# Substitutions in a minibinder against a bacterial HEPN domain-containing protein

The target was a bacterial HEPN domain-containing protein: MSPSSGSWEAPTTSPFESLTGPGKPLKAEPPDAKEFDGLKRSGHARLKDALNSSLSIESRFDLAYNAAHALCLAALRWNGYRSTNRYLVFQLLPHTLGLGPAVWRVLSKCHDIRNLGEYEGDLSVDDRIVTDLVAACQVVADKVDALAPLGSVR

The starting binder was: NEEYYKEVLEAQEAFYSYILEYIEKNGGSDKFYALAEKQEKVLEEFKKTGSFEALEELRDLFDELYEEVQ

All structures and changes in binding described here were computed, and none was measured.

## E to V at position 21

Binder E21, in helix 1, only grazed target T13 and S18. The bottom line on putting valine there was that predicted binding was unaffected. V21 made no steady contact, suggesting that little was at stake in this pose. The starting design remained the current lead.

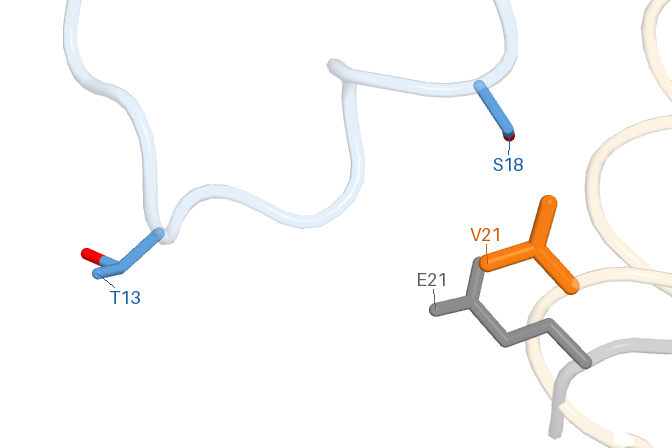
E to V at position 21, with the old side chain in gray, the new one in orange, and target T13 and S18 in blue. Here and below, any dashes link polar atoms that lie close in one sampled model; the text counts only contacts that most of the models share.

## D to N at position 63

In helix 3, D63 lay against target W104 and formed a salt bridge with R105. As far as predicted binding went, asparagine was neutral, and it was not kept. N63 still met W104 but gave up the salt bridge, so that charge pair appeared dispensable.

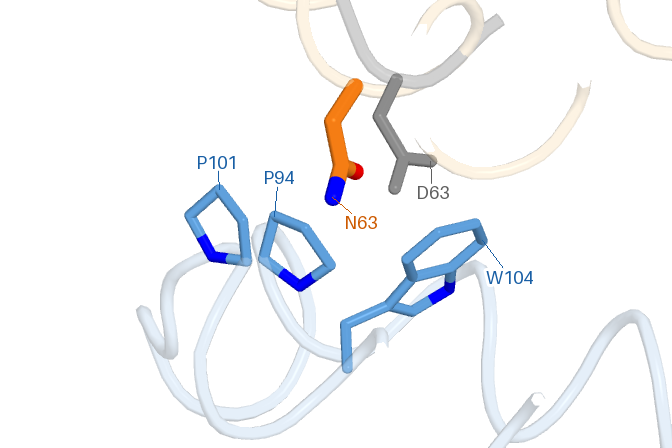
D to N at position 63, with the binders overlaid near target P94, P101 and W104.

## Y to K at position 18 and Y to V at position 66

Y18 in helix 1 covered target T13, S14, P15 and S18, while Y66 in helix 3 touched target P94 and hydrogen-bonded to H95. There was reason to expect far weaker binding from this pair, which was dropped. The variant could not be placed reliably. Removing two rings probably cost packing surface, though neither substitution could be blamed alone.

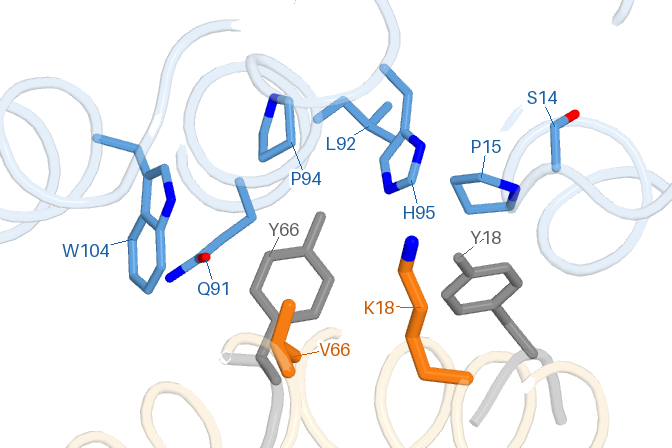
Y to K at position 18 and Y to V at position 66, laid onto the earlier pose near target P15, P94 and H95.

## Y to S at position 4

Y4, in the binder's N-terminal loop, contacted target H111, D112, N115 and L116, with a hydrogen bond to D112. Relative to the current lead, serine left the modelled interaction about the same and was not adopted. S4 stayed against N115 and L116 and hydrogen-bonded to the N115 backbone, perhaps compensating for the missing ring.

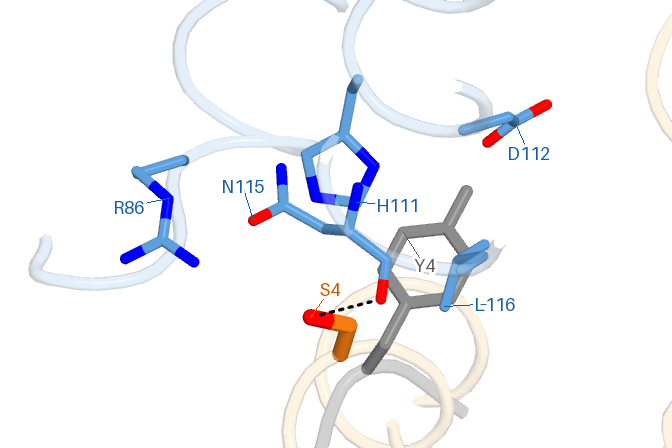
Y to S at position 4, beside target H111, D112, N115 and L116.

## D to R at position 63 and E to S at position 64

Of these helix 3 neighbours, D63 engaged target W104 and R105, whereas E64 had no steady partner. With both substitutions included, the binder was predicted to underperform the current lead, and they were discarded. No reliable pose emerged. Since simply neutralizing D63 had been tolerated, repulsion between arginine and target R105 was plausible, although the serine may have contributed.

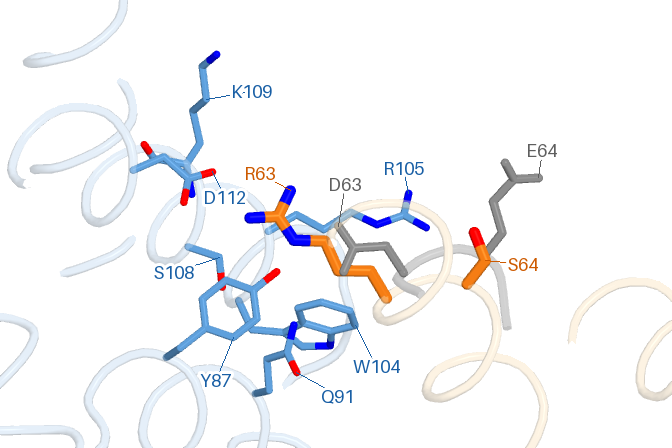
D to R at position 63 and E to S at position 64, with target W104, R105 and S108.

## E to D at position 10

E10, in helix 1, rested on target P25 and hydrogen-bonded to N85. The computed verdict on aspartate was unchanged binding, so the current lead stood. The shorter side chain scarcely reached either partner, suggesting that those contacts were not essential, at least while the position stayed acidic.

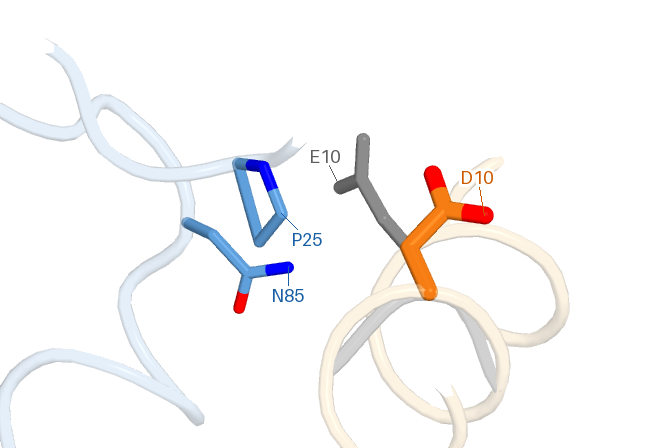
E to D at position 10, beside target P25 and N85.

## V to P at position 8 and Y to F at position 18

V8, near the start of helix 1, touched target Y87, and Y18 lay along target T13, S14, P15 and S18. For predicted binding, the pair was beneficial, and this variant became the current lead.

The pose shifted, with P8 still on Y87 and F18 against S18. Binder Q12 gained a hydrogen bond to target Q91, while binder Y4 lost its hydrogen bond to target D112 and reached Y119. Proline is often tolerated in a helix's first turn, where its missing amide hydrogen matters little. The gain may have come from reseating the helix, but could not be assigned to either substitution.

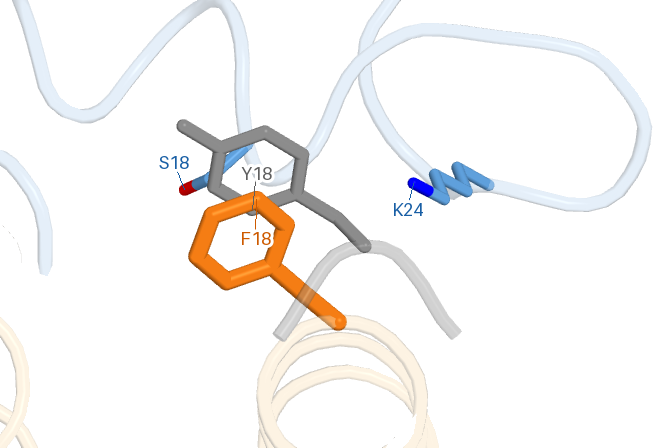
Y to F at position 18, with the binders overlaid near target S18 and K24.

## E to W at position 21

In the new pose, binder E21 formed a salt bridge with target K24. The prediction gave reason to expect weaker binding with tryptophan, so glutamate stayed. W21 leaned on target S18, the pose moved, and binder F52 came away from target S108 and K109. Valine had been harmless before the salt bridge existed, so the cost here may have reflected losing that bridge, accommodating a bulky ring, or both.

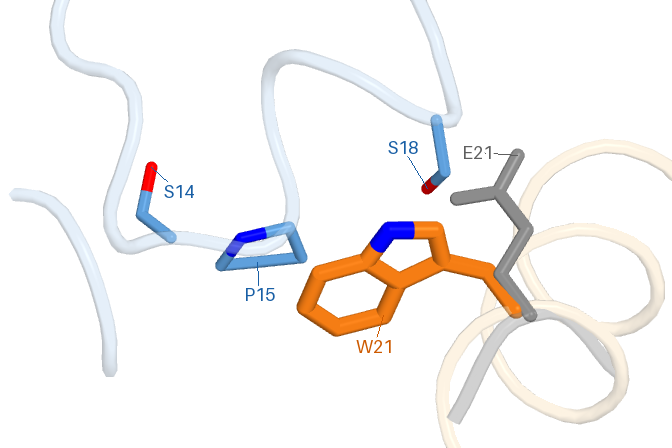
E to W at position 21, with the binders overlaid near target S14, P15 and S18.

## R to E at position 59

R59, in helix 3, lay against target Y87, Q91 and W104 and hydrogen-bonded to the Q91 backbone. Compared with the current lead, glutamate made the predicted interaction far stronger, and it was carried forward.

E59 formed a salt bridge and a backbone hydrogen bond with target R105, hydrogen-bonded to Y87 and S108, and still touched W104. Binder Q12 switched its hydrogen bond from target Q91 to Y87. A carboxylate probably suited this cluster of hydroxyl groups and positive charge well enough to outweigh its closeness to the target's acidic D112.

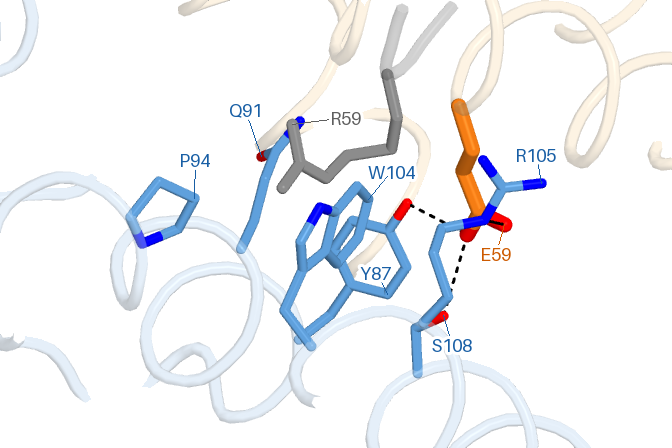
R to E at position 59, among target Y87, Q91, W104, R105 and S108.

## N to E at position 26

N26, late in helix 1, had no steady contact with the target. With glutamate there, the binder was expected to track the current lead closely, and the substitution was left behind. E26 only brushed target P11 and T13, presumably too peripheral a contact to matter.

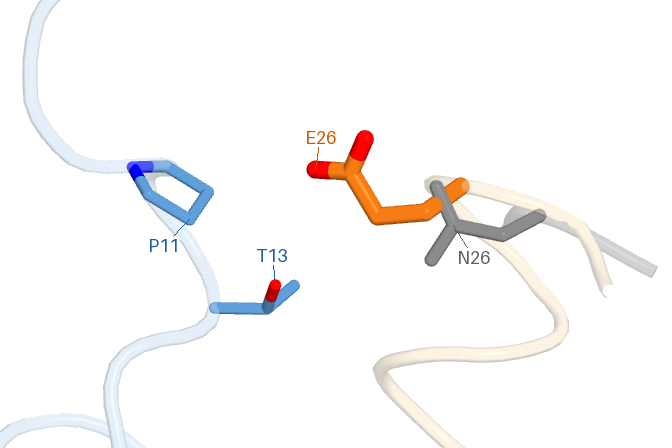
N to E at position 26, near target P11 and T13.

## F to Y at position 15

By now F15, in helix 1, made only glancing contact with target L19. The upshot of tyrosine was no real change in predicted binding, and phenylalanine stayed. Y15 reached target P15 and hydrogen-bonded to H95, but binder Y66 lost its own bond to that histidine. One interaction seemed to have replaced another.

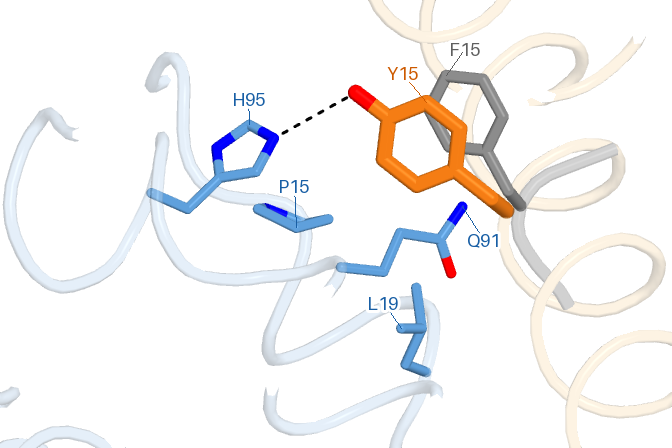
F to Y at position 15, with target P15, L19, Q91 and H95.

## Q to H at position 12

Q12, in helix 1, hydrogen-bonded to target Y87. In terms of computed binding, histidine was neutral and was not retained. H12 preserved the hydrogen bond and also lay against the tyrosine, so either polar side chain could apparently do the job.

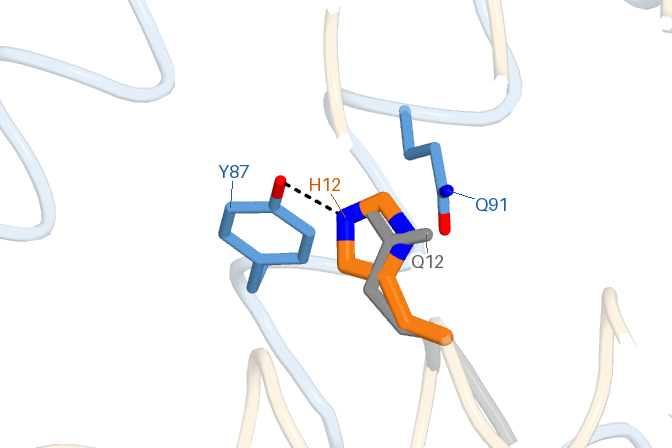
Q to H at position 12, beside target Y87 and Q91.

## E to N at position 7 and Q to L at position 12

E7 tied helix 1 to target N85, H111 and the R86 backbone through hydrogen bonds, while Q12 bonded to target Y87. Far weaker binding was to be expected from this pair, and it was dropped. The pose was uncertain. Asparagine is shorter than glutamate and uncharged, and leucine's side chain cannot hydrogen-bond, so either could have disrupted this polar network.

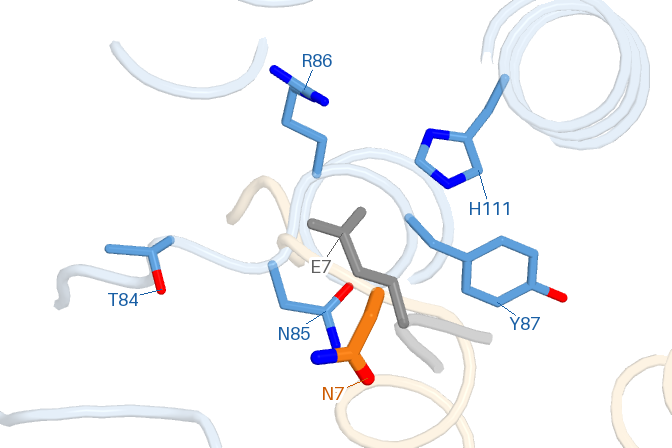
E to N at position 7, laid onto the earlier pose near target N85, R86, Y87 and H111.

## L to I at position 55 and D to P at position 60

In helix 3, L55 rested on target Y87, and D60 formed a salt bridge with target R105. Against the current lead, the modelled interaction was far weaker, and neither substitution was kept. I55 merely skimmed target D112, P60 had no steady partner, and binder E59 lost contact with target W104. Proline within the helix may have distorted it, but the lost salt bridge or the β-branched isoleucine could also have been responsible.

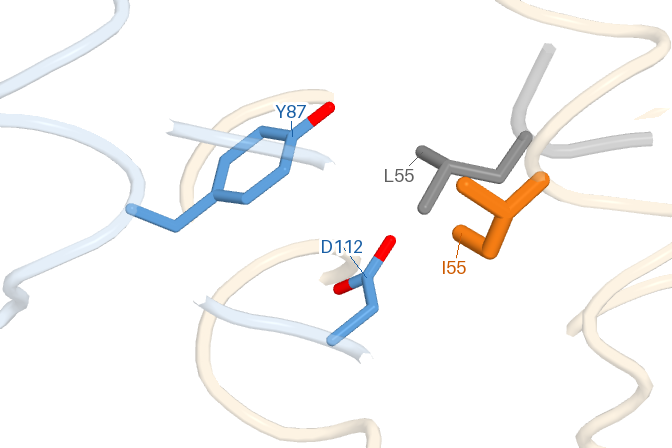
L to I at position 55, near target Y87 and D112.

## E to N at position 7 and E to T at position 10

Both helix 1 glutamates hydrogen-bonded to target N85, with E7 also engaging target R86 and H111, and E10 touching target P25. Carrying these substitutions, the binder was predicted to fall far short of the current lead, which stood. No dependable pose was found. Asparagine at position 7 had now appeared in two poor variants, which cast suspicion on it without isolating its effect.

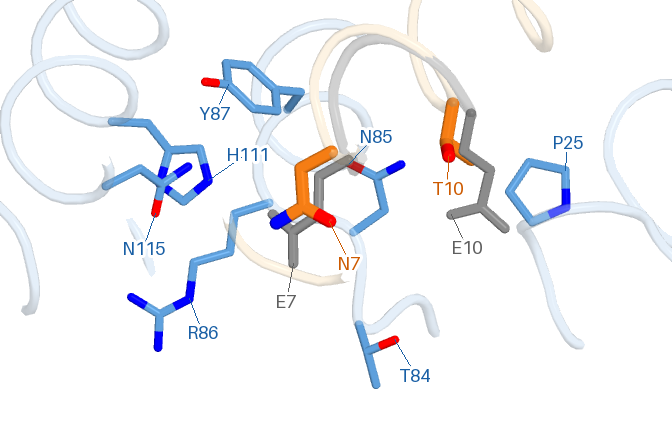
E to N at position 7 and E to T at position 10, with target P25, N85, R86 and H111.

## Y to N at position 66

Y66, late in helix 3, sat against target P94 and H95 and hydrogen-bonded to the latter. On balance, asparagine left predicted binding unaffected, and it was not taken up. N66 kept the hydrogen bond without the packing, which suggested that the ring itself was not required.

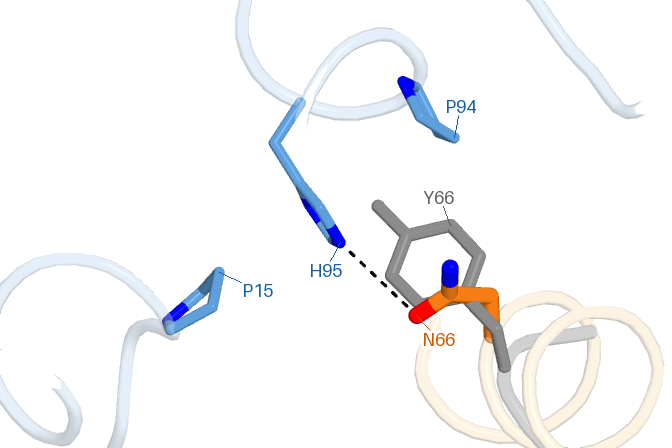
Y to N at position 66, near target P15, P94 and H95.

## D to W at position 63

Binder D63 now touched target P101, hydrogen-bonded to W104 and paired with R105. Where modelled binding was concerned, tryptophan was neutral, so aspartate remained. In a shifted pose, W63 lay against target P94, H95 and W104 and hydrogen-bonded to Q91. The added packing may have offset the lost salt bridge and the loosening of binder E59 from target R105.

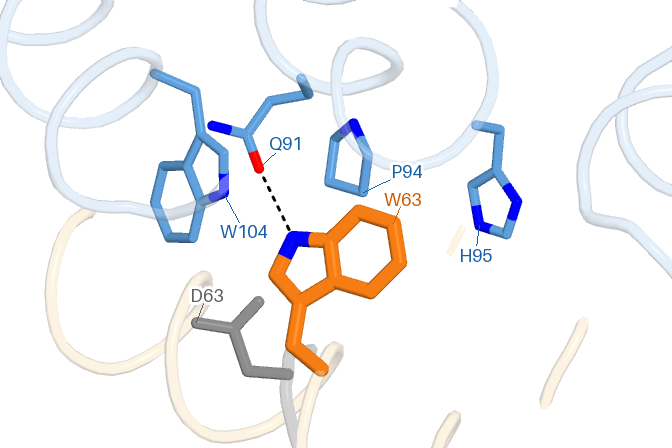
D to W at position 63, with the binders overlaid near target Q91, P94, H95 and W104.

## E to Q at position 59

Binder E59 hydrogen-bonded to target Y87 and S108, touched W104 and formed a salt bridge with R105. There were grounds to expect far weaker binding with glutamine, and it was rejected. Q59 kept both hydrogen bonds and the backbone bond to R105, but not the salt bridge. Because the two side chains are nearly the same shape, this pointed to negative charge as the important feature here.

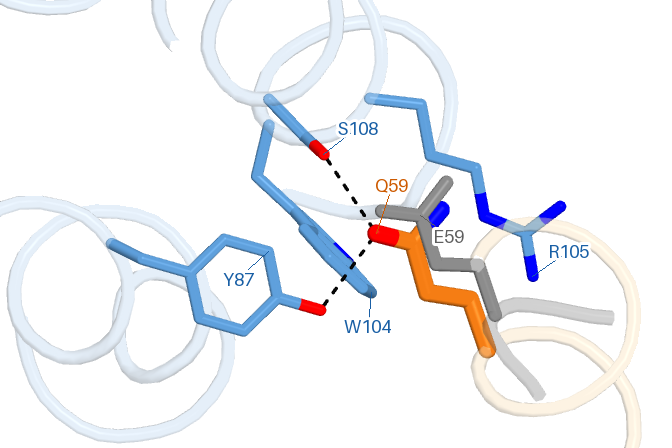
E to Q at position 59, among target Y87, W104, R105 and S108.

## E to R at position 10

Binder E10 still lay on target P25 and hydrogen-bonded to N85. Relative to the current lead, arginine made the predicted interaction far weaker and was not kept. R10 hardly reached N85. Lost contacts alone did not explain this, since aspartate had loosened them without penalty in the starting design. Positive charge or extra bulk was the likelier cause.

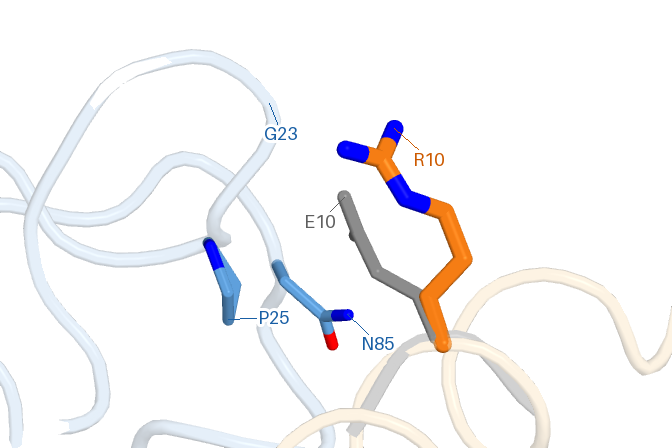
E to R at position 10, near target G23, P25 and N85.

## The final design and what the predictions favored

The best design carried V to P at position 8, Y to F at position 18 and R to E at position 59. Its interface was modelled with confidence, and it was predicted to bind far better than the start.

Its sequence was: NEEYYKEPLEAQEAFYSFILEYIEKNGGSDKFYALAEKQEKVLEEFKKTGSFEALEELEDLFDELYEEVQ

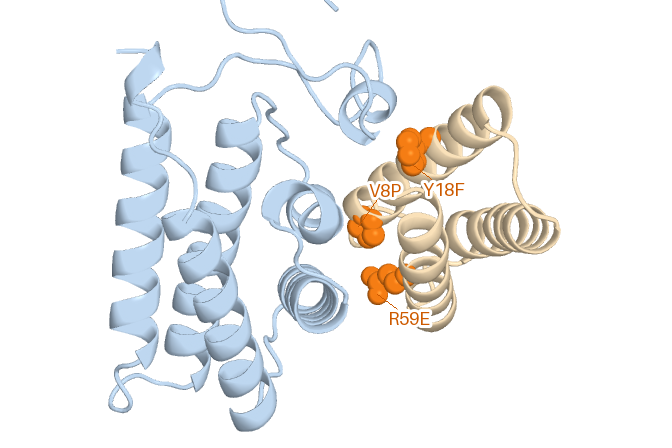
The final complex, with the target in pale blue, the binder in pale orange and the substituted side chains as orange spheres.

Above all, the predictions favored glutamate at binder position 59, facing target R105, Y87 and S108. Around it in helix 3, L55 and F62 supplied hydrophobic contacts with target Y87 and W104, respectively, and binder D60 and D63 added salt bridges to target R105. Position 63 also accepted asparagine or tryptophan, and a smaller hydrogen-bonding residue sufficed at 66.

In helix 1, they favored an acid at position 10 and probably glutamate at 7, both beside target N85, along with a hydrogen-bonding side chain at 12 for target Y87. Proline at 8 and phenylalanine at 18 were favored as a pair, while positions 4, 15 and 26 tolerated the substitutions tried.

The predictions argued against arginine or glutamine at 59, arginine at 10 and tryptophan at 21. On the less certain evidence of paired substitutions, they also disfavored asparagine at 7, arginine at 63, proline at 60 alongside isoleucine at 55, and removing the rings at 18 and 66 together.